Side-chain substitutions in a nanobody designed against OLC1v1007935C1

The target is OLC1v1007935C1 from Oldenlandia corymbosa var. corymbosa.

Target sequence: MTCFTPNSVTITLILIIRLWCGFVNSTPNTTIDKEVCSGGTYLAGDPYTNSVAYVLDEVMINTPYSPGYQYGVFSPFLNSPALGFGGCAQFLSPLECSSCMVAAFNEVLKRCCGYVSGAVILTDCSIGYKDIEPDL

Starting nanobody, numbered sequentially along the chain: EVQLVESGGGLVQAGGSLRLFCAASGFTDSDSEDAWLRQAPGKRREWVALINAGGGTYYADSVKDRFTISRDNAKNTVSLQMNSLKPEDTAIYFCARLDPSPEVLWGQGTQVTVSS

All structures and outcomes here are computed predictions, untested by experiment.

The first mutant carries D99L in the binder's CDR3, where the aspartate has no lasting contact with the target. The change seems to help predicted binding, and the mutant becomes the current lead. The leucine finds no steady partner either, so contacts do not explain the gain.

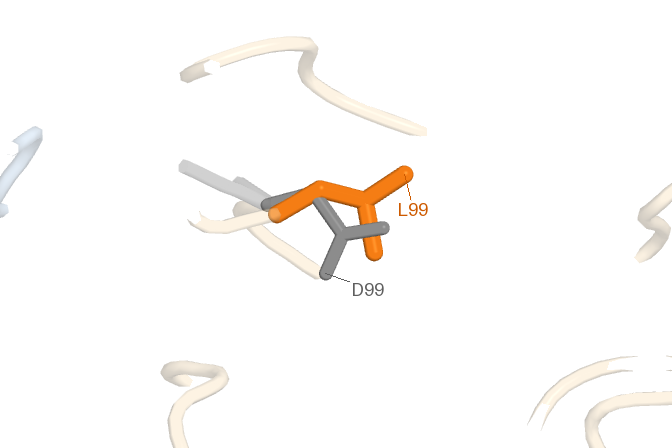
D99L, with no target residue near enough to draw; close-ups show the old side chain in gray, the new one in orange and target residues in blue. Each close-up shows one of several predicted models, with close polar atoms joined by dashes; the discussion ignores those that don't recur across predictions.

The neighboring substitution, L98A, shortens a leucine that rests against target G72, V73, F74 and L83. Modeling suggests that the binder gains affinity, and L98A is kept. The alanine loses L83 but retains the rest, and the binder shifts: its A35 meets target F74 and its P100 meets Q70 and Y71, while its P102 leaves G72. A smaller side chain may let the loops settle better against this strand.

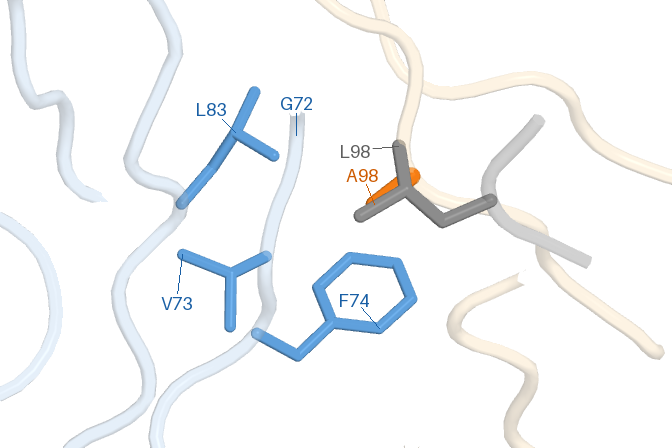
L98A with target G72, V73, F74 and L83.

S101D puts a negative charge on a CDR3 residue that only grazes target L83 and F85. It likely makes the binder much looser than the current lead and is dropped. The model cannot place this mutant reliably. A carboxylate may be unwelcome near those nonpolar residues in this version of the loop, but that is conjecture.

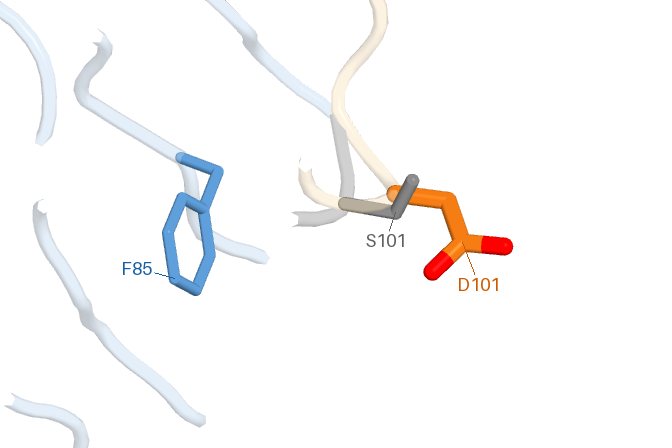
S101D with target F85.

The next mutant combines E33Q and D34M in CDR1 with P100G in CDR3. E33 lies against target V73, D34 brushes F74, and P100 rests on Q70 and Y71. Calculations indicate that the combination favors complex formation, and all three substitutions enter the current lead.

Q33 lies against target F74 and hydrogen-bonds to its backbone, while M34 has no steady contact and G100 only skims the target. Binder A96 gains contact with F74, and L99 forms a backbone hydrogen bond with target G72, although L50 loses target P76. Glutamine can donate a hydrogen bond where glutamate cannot, and glycine frees the backbone. Either could contribute, but the credit cannot be divided.

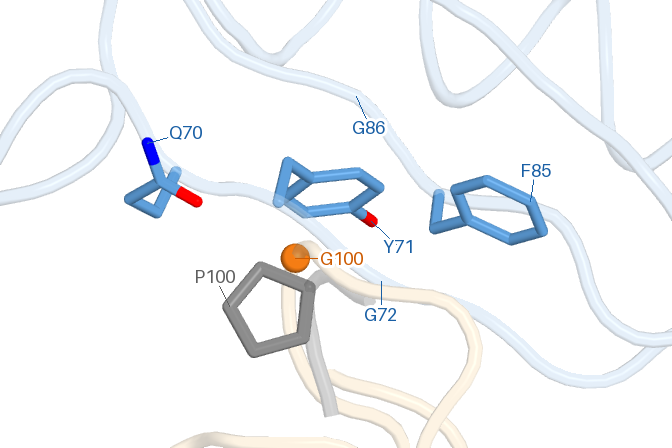
P100G with target Q70, Y71, G72, F85 and G86.

L50D replaces a CDR2 leucine that contacts target F74 and L78. With it in place, predicted binding falls steeply, and the leucine stays. No dependable arrangement of the complex emerges. Aspartate probably sacrifices hydrophobic contact and would have to shed water beside side chains that cannot compensate its charge.

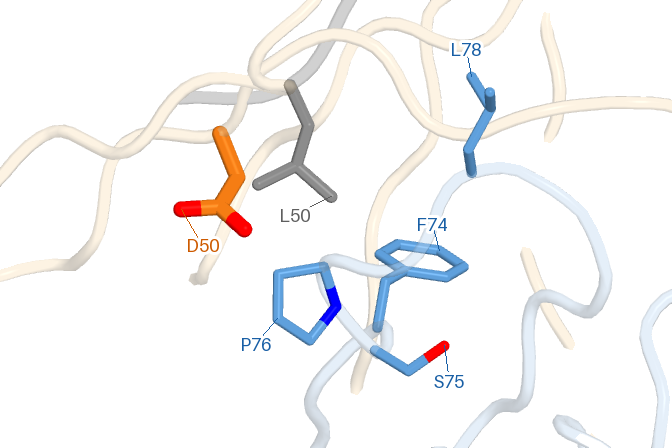
L50D with target F74, S75, P76 and L78.

A35I, R97Y and P102S come together. In the binder, A35 sits against target F74, R97 barely reaches that ring, and P102 rests on F85. The set seems to hurt predicted binding badly and is discarded. The binder's placement becomes uncertain. Isoleucine could crowd F74, but the other substitutions may equally be responsible.

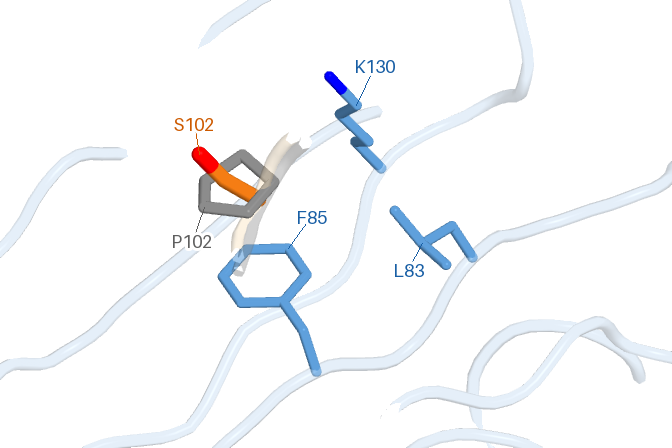
P102S with target L83, F85 and K130.

Another mutant joins A35S, Y58M and A98E. A35 touches target F74, Y58 in CDR2 touches P76, and A98 lies along G72, V73 and F74. Modeling suggests a large loss of affinity, so none is retained. Again there is no trustworthy binding geometry. A long, charged glutamate seems ill suited to a nonpolar site where trimming leucine helps, though its effect is not isolated.

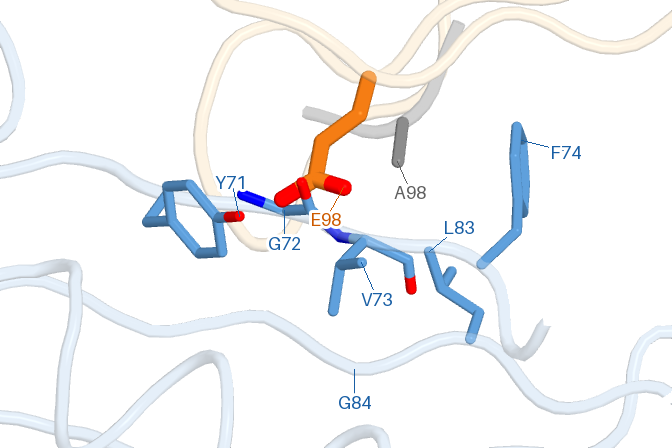
A98E, laid onto the earlier design's pose, with target Y71, G72, V73, F74, L83 and G84.

P102G and V104I alter CDR3 residues that contact target F85 and F74, respectively. Together they likely make a tighter binder, and this mutant becomes the current lead. The G102 backbone hydrogen-bonds to target K130, and I104 reaches L83 as well as F74. Binder L50 regains target P76 and A98 regains L83, while L99 loses its backbone bond to G72. A more flexible loop and an extra carbon in the hydrophobic patch are both plausible contributors.

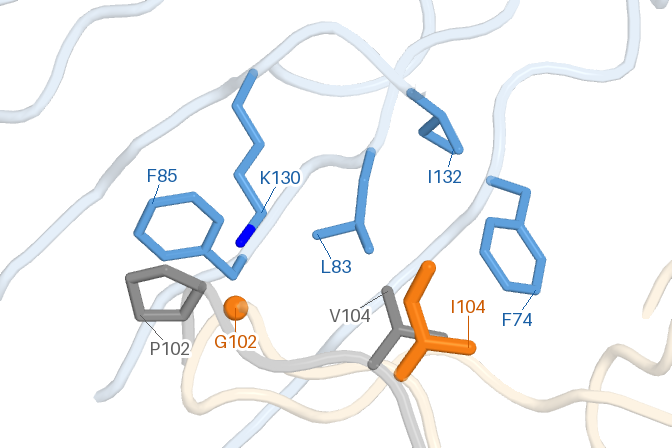
V104I and P102G with target F74, L83, F85, K130 and I132.

I104L exchanges the isoleucine against target F74 and L83 for its isomer. Calculations indicate that this strongly disfavors complex formation, and isoleucine is retained. Leucine touches the same residues, so the contacts do not account for the loss. Isoleucine and the earlier valine both branch at the beta carbon, a shape that may fit better here or steady the binder's strand.

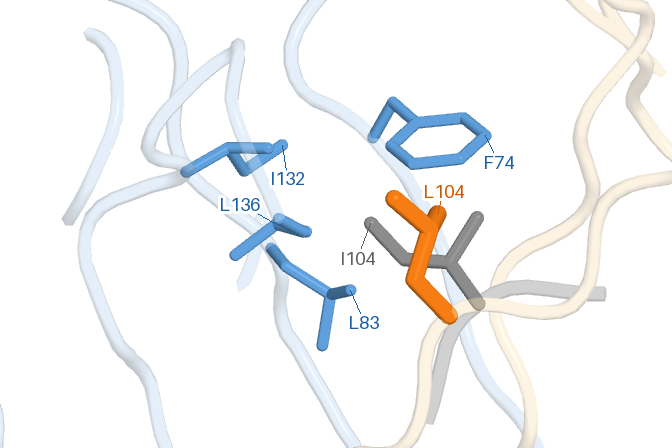
I104L with target F74, L83, I132 and L136.

L99F enlarges a residue that now brushes target Y71, G72 and F85. With phenylalanine in place, predicted binding falls, and the current lead stands. The ring makes only glancing contacts, now including Q70. Binder Q33 gains target V73 and the G100 backbone hydrogen-bonds to Q70, but A98 loses L83. The added bulk may displace the loop without finding a pocket of its own.

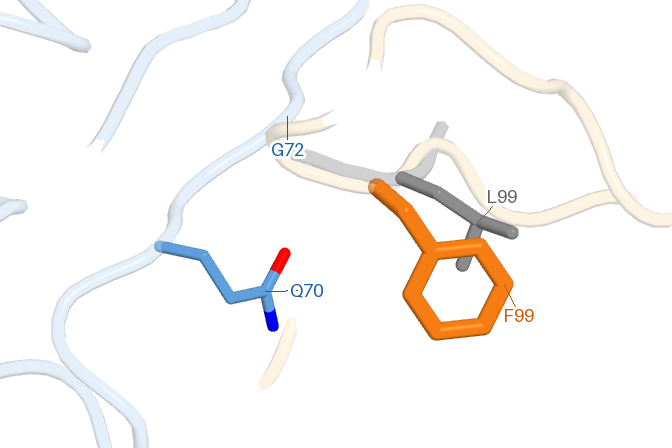
L99F with target Q70 and G72.

A35D, made alone, changes the CDR1 alanine against target F74. It seems to hurt predicted binding severely and is set aside. The aspartate still touches F74, but the binder moves: Q33 loses F74, and framework W47 trades target F74 and L78 for P76. A larger, charged group beside the ring probably disrupts the surrounding hydrophobic cluster.

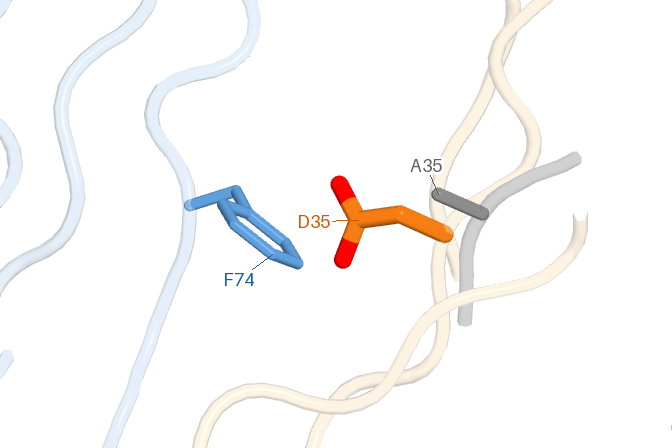
A35D with target F74.

A35H is paired with S101I, changing the same alanine at target F74 and a serine that now grazes Q70 and F85. Modeling suggests that the binder loses much of its affinity, and neither substitution is kept. The complex has no well-defined geometry. Histidine may be too bulky beside F74, consistent with the other mutants at position 35, but S101I could share the blame.

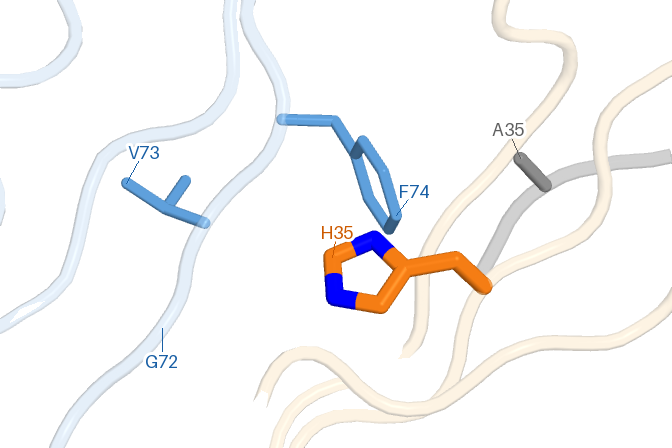
A35H with target G72, V73 and F74.

S101D now returns in the current lead, where the serine lightly touches target Q70 and F85. It likely makes the binder neither tighter nor looser, and serine stays. Aspartate keeps the same faint contacts. The earlier penalty therefore appears to depend on context: both flanking prolines have since become glycines, which may let the charge turn toward water, although other positions have changed too.

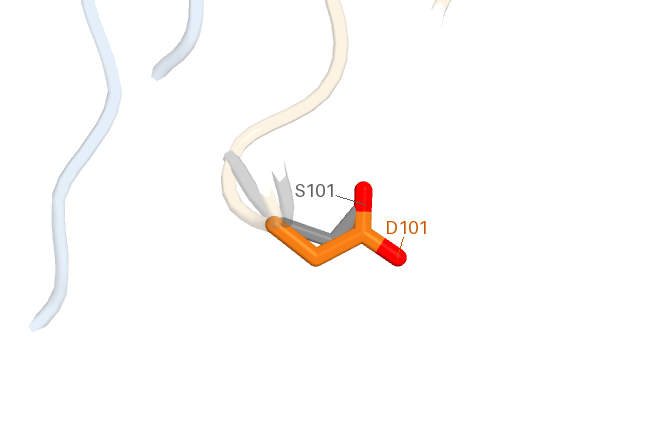
S101D, with no target residue near enough to draw.

Y59W and G102Q replace a CDR2 tyrosine that skims target L78 and the glycine whose backbone bonds to K130. Calculations indicate that the pair strongly disfavors complex formation, and it is dropped. W59 remains peripheral, and Q102 keeps the K130 bond and adds contact with F85, while binder A98 loses target L83. Glutamine may constrain the loop, but the tryptophan cannot be excluded as the cause.

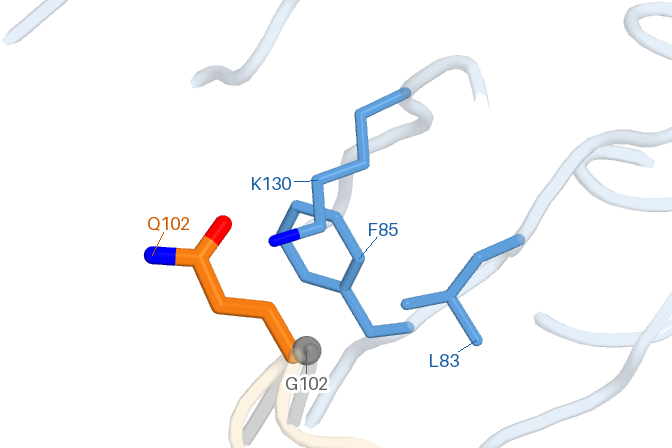
G102Q with target L83, F85 and K130.

Y59R changes only the tyrosine at the edge of target L78. With arginine in place, predicted binding stays about level, and the current lead is unchanged. Arginine also just grazes L78, suggesting that this position contributes little to recognition.

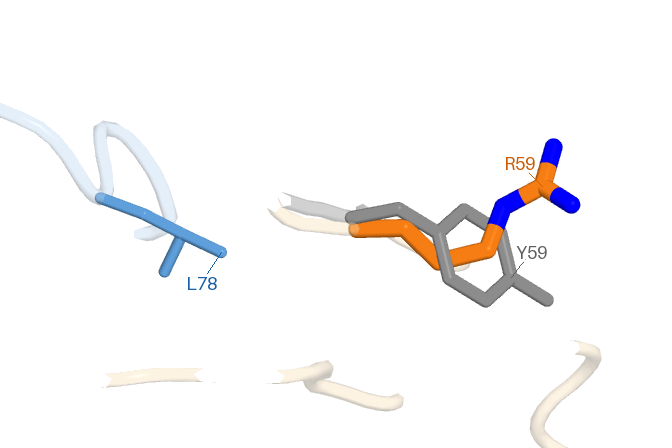
Y59R with target L78.

The best design overall carries E33Q, D34M, L98A, D99L, P100G, P102G and V104I. It is predicted to bind far better than the starting nanobody, with a confidently modeled interface.

Final sequence: EVQLVESGGGLVQAGGSLRLFCAASGFTDSDSQMAWLRQAPGKRREWVALINAGGGTYYADSVKDRFTISRDNAKNTVSLQMNSLKPEDTAIYFCARALGSGEILWGQGTQVTVSS

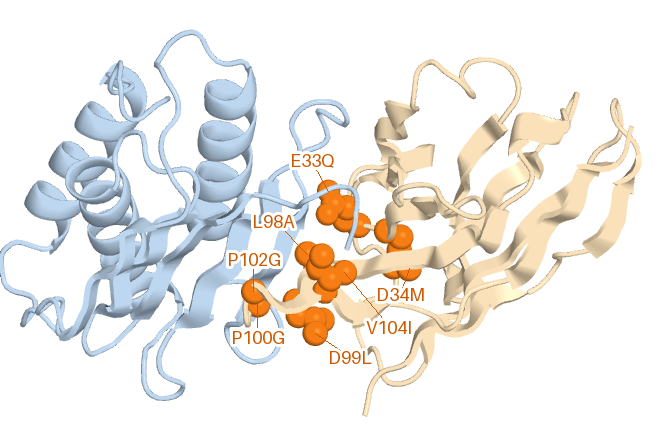
The final complex, with the target in pale blue, the binder in pale orange and side chains that differ from the start as orange spheres.

The predictions favor a binder that closely surrounds target F74 and covers the nearby P76, L78 and L83. Binder positions 35 and 98 suit a small alanine, position 50 a hydrophobic leucine, and position 104 a beta-branched isoleucine. A96 and W47 complete the enclosure of F74, while Y58 covers target P76 and W106 meets L136.

Polar contacts border this patch. Binder Q33 bonds to the backbone of target F74, and the backbones of G100 and G102 bond to G86 and K130, though these three binder residues all arrive in combined mutants. Binder N52 hydrogen-bonds to target Y54, R44 forms a salt bridge with D135, and R45 pairs backbones with P134. At the margin, position 59 tolerates arginine, and position 101 tolerates aspartate in the final, glycine-flanked loop.

The predictions weigh against negative charge beside F74, clearly at positions 35 and 50 and possibly at 98. They also disfavor leucine at 98 or 104, phenylalanine at 99, and probably extra bulk at 35. For this target, a close fit around the central aromatic ring appears to matter more than larger side chains or added contacts.